Variants of a minibinder against SH3 domain-binding glutamic acid-rich-like protein 3

The target is SH3 domain-binding glutamic acid-rich-like protein 3, from Archosauria: MPAGRRRGCRSSLPPFFHPPSLPRCSPGRAGAGSGRDRTLSTLKVYSTSVTGSREIKSQQSEVTRILDGKNIKYELVDISQDNALREEMRAKAGNPKAIPPQIVNGDQYCGDYELFVEAVEQNTLQEFLKLA

The starting design is a helical minibinder of 78 residues: SSSGMTAKELHEYFMKYDLNLQELLDVLEEFTAEEIEEFMKYFEENIKEIEKDDGKNAKILRKMYDKIEELKEEVKNS

Predicted starting complex, target first:
Amino acid sequence: MPAGRRRGCRSSLPPFFHPPSLPRCSPGRAGAGSGRDRTLSTLKVYSTSVTGSREIKSQQSEVTRILDGKNIKYELVDISQDNALREEMRAKAGNPKAIPPQIVNGDQYCGDYELFVEAVEQNTLQEFLKLA
Amino acid sequence: SSSGMTAKELHEYFMKYDLNLQELLDVLEEFTAEEIEEFMKYFEENIKEIEKDDGKNAKILRKMYDKIEELKEEVKNS
């Protein structure tokens, strides 16, 4: 009798389904307070043009529509173009399960869709976006 | 299944965490051909809903569907 296919008991998901441990590997930041001008900060909205989720599509469209309506400049970063961009979004959010939309200003994490909507409702959007 | 998820649960996970094609294929490699086929039914039903208002996205998702079908046949033949 040939050995049938066992009901395989793989003990865990494939490695990429395990969230990475919380990343705290930042290089030592030297030279803080160099007195450089603050001319470089750019608001970024991470999004995806390819998603199976109507909810994600709706949420990211709502974010961009609100920013456009308030004449707030931002760069739209499409994570579907390069997996490195998806990993960048996850790293900046400090969350290996982060999904678009995610909003950052330069190196500062602003938040996700829920925090964005809350900031709009509380009339604190400028503070949320780190726009002084 | 080897992942501990059903095909339906994987499809919900795919949408919740916005998996890309390679991430999805890596998980599906651990599924049986029958489980992959069940996943593909959920995937296609979702594509049909998306086609109603986002044809460009749906077209790309259809290409992913074709790649998943190729994987199913490879699993079936191994």

The site centres on a target loop running through Val50, Thr51, Gly52 and Ser53, where the glycine leaves the backbone accessible. Nearby target helices present Ile56, Asn83 and the positively charged Arg54, Lys57, Arg86 and Arg90, while Phe16, Phe17 and Lys97 lie in other loops. All structures and binding effects described here are computed predictions, not measurements.

The starting design is the initial running best, and the first variant changes it by Tyr13Leu, Asp53Lys and Asp54Pro. In the binder, Tyr13 of helix 1 rests on target Phe17, and the two loop aspartates form salt bridges with target Arg54 and Lys57. The binder with these mutations should bind far less avidly than the running best. It has no reliable pose, but replacing two acids beside basic residues plausibly costs attraction.

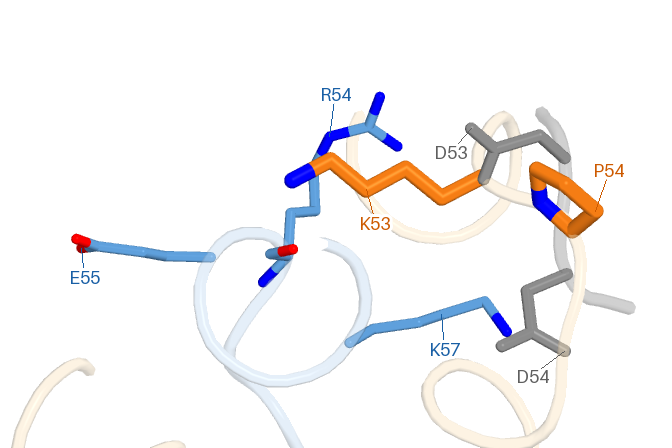
Asp54Pro and Asp53Lys, laid onto the earlier pose near target Arg54, Glu55 and Lys57, with old side chains gray, new ones orange and target residues blue. These views use one predicted model apiece and draw its polar contacts as dashes; the text goes by what most predictions agree on, which may be fewer bonds.

Met15Leu, Asn46Leu and Ile50Leu alter binder helices 1 and 3. Met15 and Ile50 lie against target Gly52, and Asn46 hydrogen-bonds to its backbone. After these mutations, the predicted affinity is lower. The binder cannot be placed with confidence; leucine's inability to make the side-chain hydrogen bond is one possible cause.

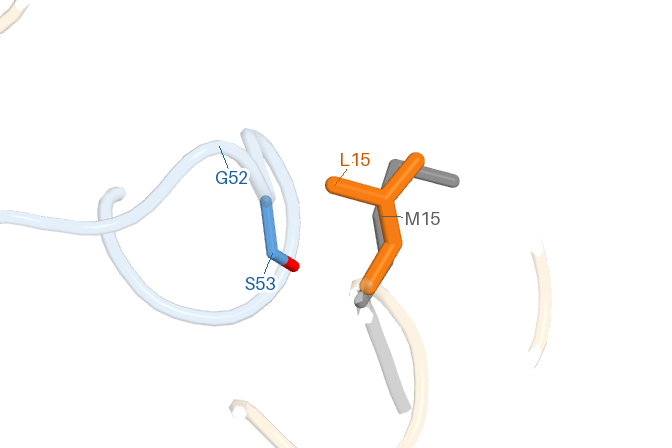
Met15Leu beside target Gly52 and Ser53.

The next variant combines Leu10Val, Glu23Leu and Glu49Asn. Binder Glu23, in helix 2, pairs with target Arg90 while sitting near the like-charged Glu87. Binder Leu10 has no lasting contact, and Glu49 grazes target Arg54. In comparison to the running best, this binder shows a predicted loss of affinity. Its pose is uncertain, though losing the salt bridge may outweigh any relief from repulsion.

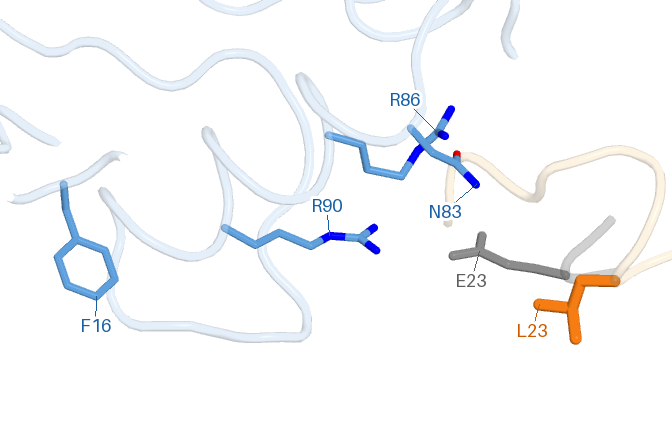
Glu23Leu with target Phe16, Asn83, Arg86 and Arg90.

Tyr17Asp, Asn20Tyr and Asn57Ser replace binder residues that respectively lean on target Lys97, hydrogen-bond to target Asn83 and hydrogen-bond to the backbone of target Thr51. Introduced together, they are a large setback for modelled binding. No dependable pose emerges, and the three effects cannot be separated.

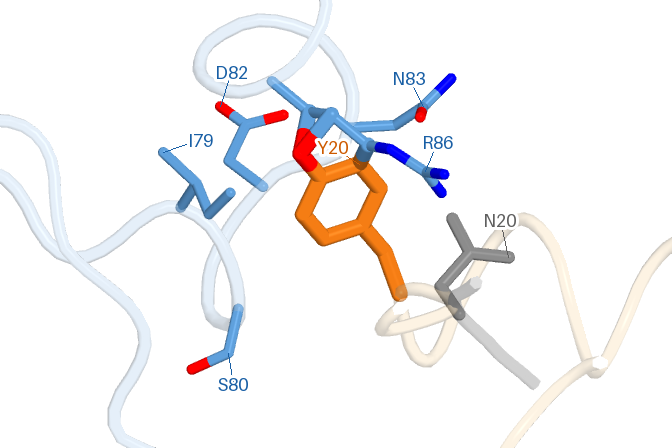
Asn20Tyr near target Ile79, Asn83 and Arg86.

Glu9Lys changes a binder helix 1 residue with no steady partner, while Ile60Gly removes a helix 4 side chain that rests on target Val50. Compared with the running best, the pair produces much tighter predicted binding and is carried forward. Lys9 also lacks a partner and Gly60 only brushes target Val50, but the binder shifts and its Leu61 now meets that valine. Removing bulk may let helix 4 settle better, although neither mutation is tested alone.

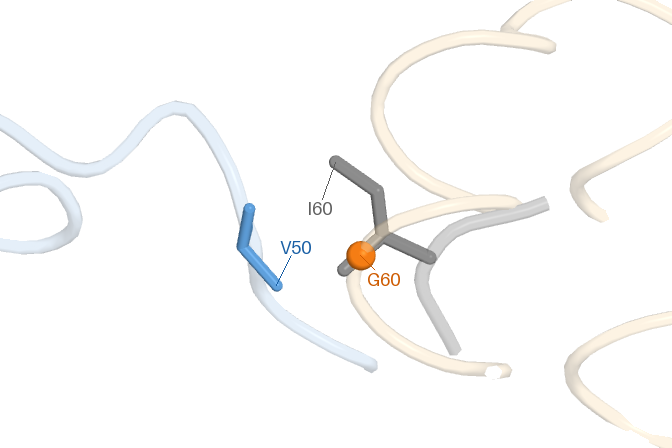
Ile60Gly beside target Val50.

Asp54Trp replaces the binder loop acid that pairs with target Lys57. With it applied, binding is expected to be greatly reduced. There is no trustworthy pose to inspect, but a bulky neutral ring cannot form the salt bridge, which suggests that a small acid matters here.

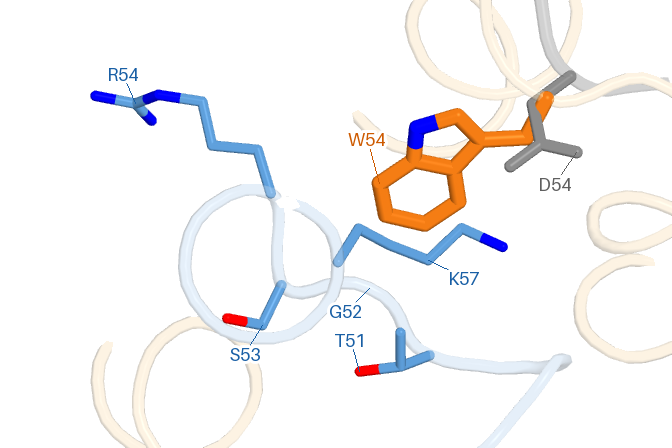
Asp54Trp, laid onto the earlier pose near target Gly52, Arg54 and Lys57.

Tyr13Thr, Asn20Phe and Glu30Met come next. In the running best, Tyr13 touches target Pro14, the loop residue Asn20 grazes target Asn83 and Arg86, and Glu30 lies against target Cys9. This binder should bind far less avidly. In a shifted pose, Phe20 packs against target Asn83 and Arg86, while Thr13 and Met30 hold no steady contact. The ring may suit those polar neighbours poorly, though the lost packing could also contribute.

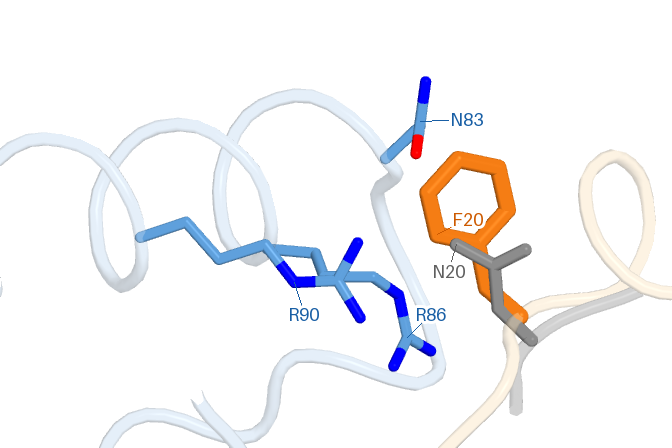
Asn20Phe with target Asn83, Arg86 and Arg90, the old binder laid onto the new pose.

Met15Ile, Asp18Pro and Leu19Phe alter binder helix 1 and the following loop. Met15 contacts target Gly52 and Ser53, and Leu19 skims target Phe17. Asp18 hydrogen-bonds to target Thr51, touches Ile56, and holds Arg86 through a salt bridge and a backbone hydrogen bond. After these mutations, the computed affinity is much lower. Pro18 rests on target Ile99 and Pro100, Ile15 touches target Ser53, and Phe19 has no partner. Binder Tyr17 gains target Ile99, while binder Phe14 leaves Gly52. Losing the aspartate's polar network is a likely, though unisolated, cause.

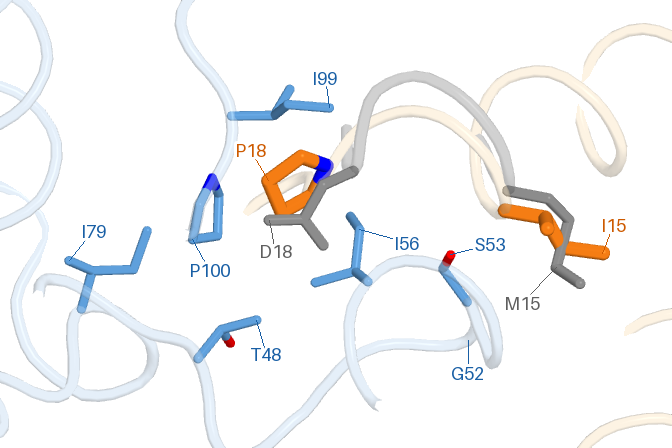
Asp18Pro and Met15Ile among target Gly52, Ser53, Ile56, Ile99 and Pro100.

Met15Val alone shortens the binder residue that lies on target Gly52 and makes a backbone hydrogen bond to Ser53. In comparison to the running best, this binder shows a predicted gain in affinity, and the mutation is kept. Val15 packs against both target residues without that hydrogen bond. A compact side chain may fit this loop better; the larger leucine and isoleucine appear only alongside other mutations, so they cannot be compared directly.

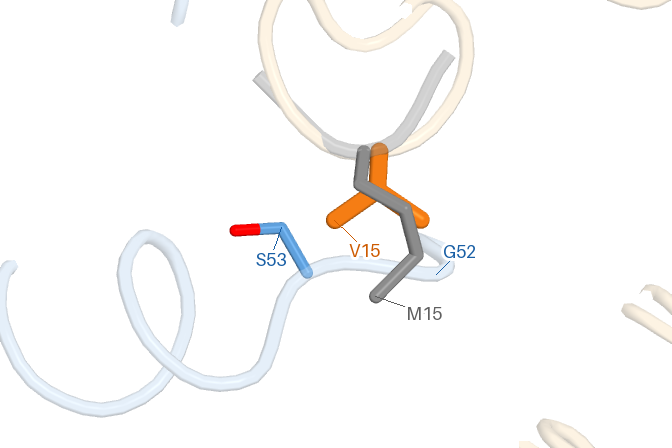
Met15Val beside target Gly52 and Ser53.

Met5Ile and Tyr13Thr both fall in binder helix 1, where Met5 has no regular contact and Tyr13 touches target Pro14. Introduced into this binder, they are roughly neutral for predicted binding and are not kept. Neither new residue engages the target, but the pose moves and binder Tyr17 reaches target Lys97. Tyr13 thus seems dispensable here, which points tentatively to the accompanying mutations in the earlier Tyr13Thr variant.

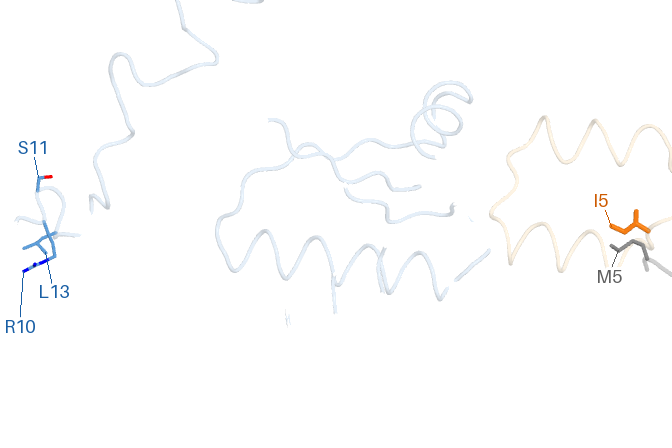
Met5Ile near target Arg10, Ser11 and Leu13.

Glu49Ala trims a binder helix 3 residue that makes a backbone hydrogen bond with target Arg54. It produces about equivalent modelled binding, and the running best stands. Ala49 only grazes the arginine, so that bond apparently adds little.

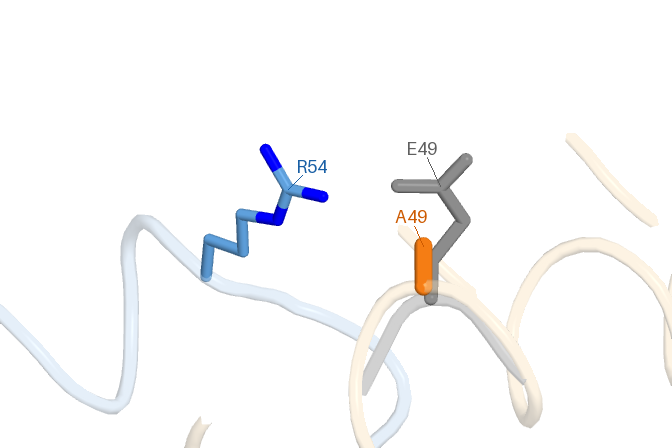
Glu49Ala beside target Arg54.

Ile50Glu puts an acid where binder helix 3 covers target Gly52. With it applied, predicted binding is reduced. Glu50 forms salt bridges with target Arg54 and Lys57, but neither it nor binder Leu61 now packs against the glycine. Nonpolar cover on this loop appears to be worth more than extra charge pairs, which must compete with water.

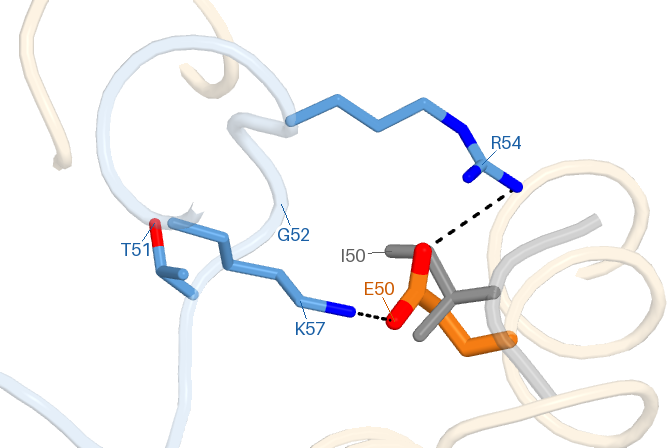
Ile50Glu with target Thr51, Gly52, Arg54 and Lys57.

Met5Phe, Phe14Tyr and Phe31Tyr change two binder helix 1 positions and a loop position. Only Phe14 has a steady contact, with target Gly52. The binder with these mutations should bind more avidly, and it becomes the running best. Phe5 has no regular partner, Tyr14 skims target Gly52, and Tyr31 brushes target Arg5 and Pro14. The pose shifts, bringing binder Tyr17 onto target Lys97 and binder Glu23 near target Glu87. These contacts do not clearly explain the gain.

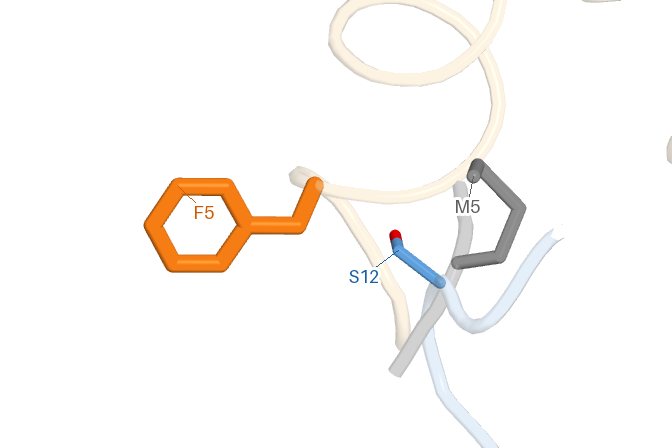
Met5Phe near target Ser12, the old binder laid onto the new pose.

Asp18Thr, Glu23Asp and Glu49Asp exchange three binder acids. Asp18 engages target Thr51, Ile56, Arg86 and Ile99; Glu23 touches target Phe17 and pairs with Arg90; Glu49 grazes target Arg54. After these mutations, the expected affinity is lower. Thr18 makes only glancing contacts, Asp23 pairs with target Arg86 instead, and Asp49 bonds to target Arg54. Target Gly52 gains packing from binder Asn46 but loses it from Leu61. The new salt bridges probably fail to replace what Asp18 and Glu23 provide.

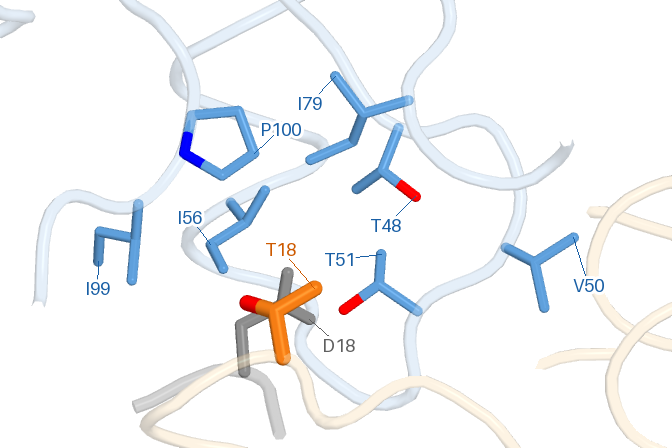
Asp18Thr among target Thr48, Thr51, Ile56, Ile99 and Pro100.

Phe5Val, Glu29Arg and Thr32Ile follow. Of the old binder residues, only the loop's Thr32 steadily touches the target, at Arg7. Relative to the running best, this binder shows a large predicted loss of affinity. Its placement is unresolved, so the cause is unclear, although added positive charge near the target's arginine-rich N-terminus may be unfavourable.

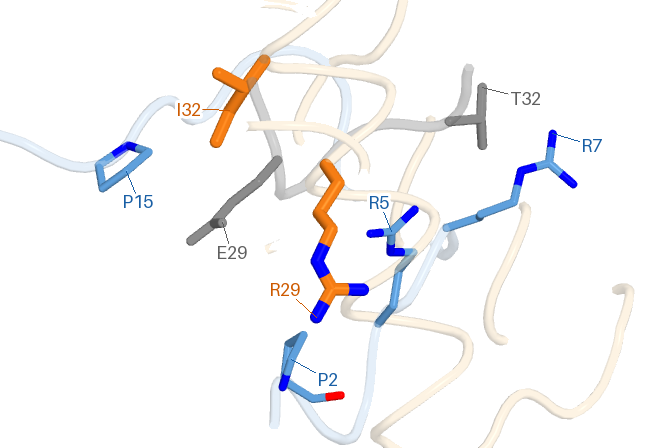
Thr32Ile and Glu29Arg, laid onto the earlier pose near target Pro2, Arg5, Arg7 and Pro15.

Asn57Met replaces the binder helix 4 amide that hydrogen-bonds to the backbone of target Thr51 and touches target Lys57. Introduced alone, it is a major setback for computed binding. Met57 packs against target Ser49, Thr51 and Lys57, and in the shifted pose binder Tyr14 bonds to target Gly52. The added contacts apparently cannot substitute for the asparagine's hydrogen bond.

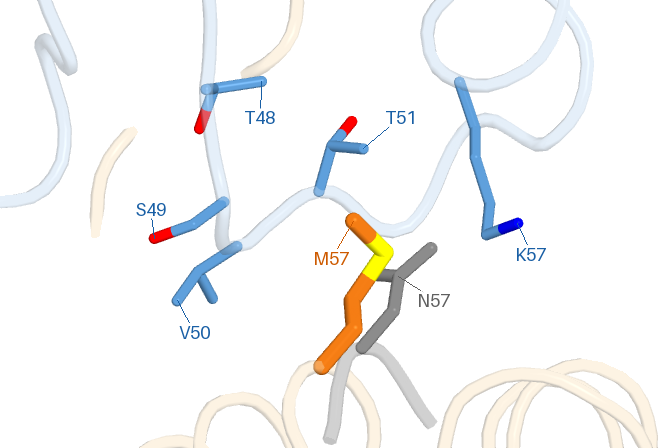
Asn57Met with target Ser49, Thr51 and Lys57.

Tyr13Val and Asn57Glu change the binder's ring on target Pro14 and that same amide at target Thr51. Compared with the running best, they produce much looser predicted binding. Neither new residue holds a contact, although binder Tyr14 settles on target Gly52. Since position 13 tolerates threonine in one variant, losing Asn57 is the likelier cause.

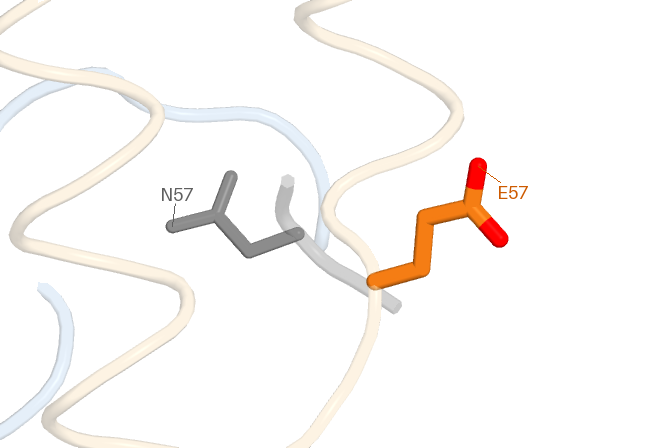
Asn57Glu, the old binder laid onto the new pose, with no target residue close enough to draw.

Asp54Tyr places a ring at the binder's salt bridge to target Lys57. With it applied, modelled binding is sharply reduced. Tyr54 lies against target Arg54 and Lys57 and bonds to the arginine's backbone, and binder Tyr14 bonds to target Gly52. However, the salt bridge is gone and binder Asn57 loses target Thr51 and Lys57. As with tryptophan, a large ring seems a poor substitute for the small acid.

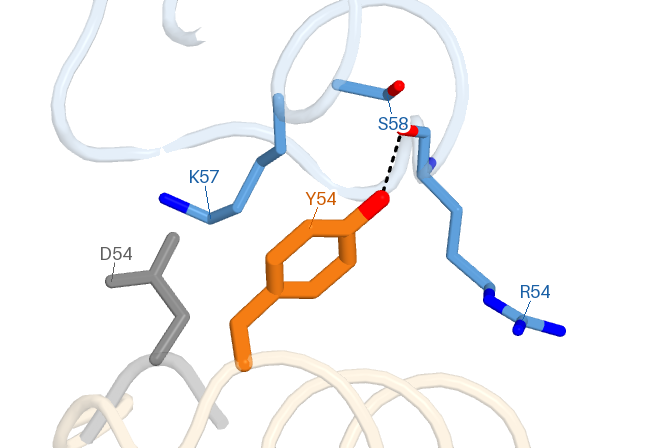
Asp54Tyr with target Arg54, Lys57 and Ser58, the old binder laid onto the new pose.

Leu61His alters the binder helix 4 side chain that spans target Val50, Thr51 and Gly52. This binder should bind far less avidly than the running best. His61 still touches the first two but trades packing on the glycine for a hydrogen bond to its backbone, and binder Asn57 loses target Lys57. The position probably needs a nonpolar shape more than another polar bond.

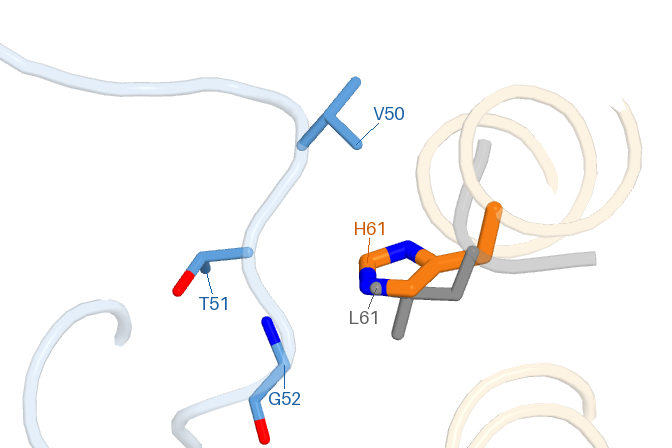
Leu61His beside target Val50, Thr51 and Gly52.

The best design overall carries Met5Phe, Glu9Lys, Phe14Tyr, Met15Val, Phe31Tyr and Ile60Gly. Its interface is modelled with confidence, and it is predicted to bind far better than the start.

Its sequence is: SSSGFTAKKLHEYYVKYDLNLQELLDVLEEYTAEEIEEFMKYFEENIKEIEKDDGKNAKGLRKMYDKIEELKEEVKNS

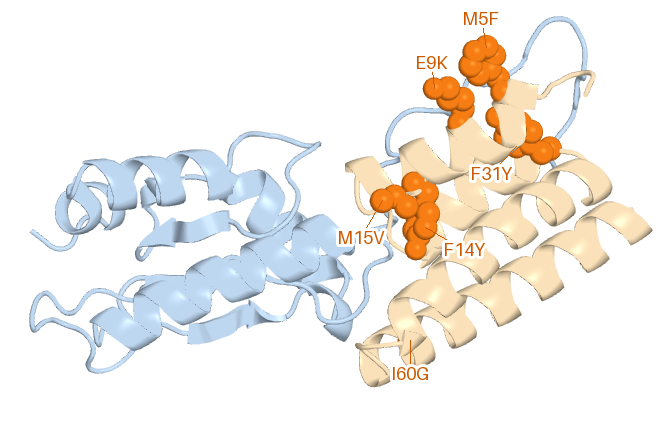
The whole final complex, with the target pale blue, the binder pale orange and side chains that differ from the start as orange spheres.

The predictions favour a binder that combines nonpolar cover with backbone hydrogen bonds along the target loop from Val50 to Ser53. Binder Val15, Ile50 and Leu61 supply the cover, while Asn57 and Asn46 bond to the backbone of target Thr51 and Gly52 respectively. Glycine at binder position 60 may help the fit, though its support comes only from a paired change.

Around that loop, the predictions favour acids facing the target's bases: binder Asp18 at target Arg86, Glu23 at Arg90, Asp53 at Arg54 and Asp54 at Lys57. Only the last is tested alone, and binder positions 13 and 49 look more tolerant. The changes to avoid in the binder are large rings at 54, replacement of Asn57, charged or polar residues at 50 and 61, and probably loss of Asp18, even when the substitute makes new contacts of its own.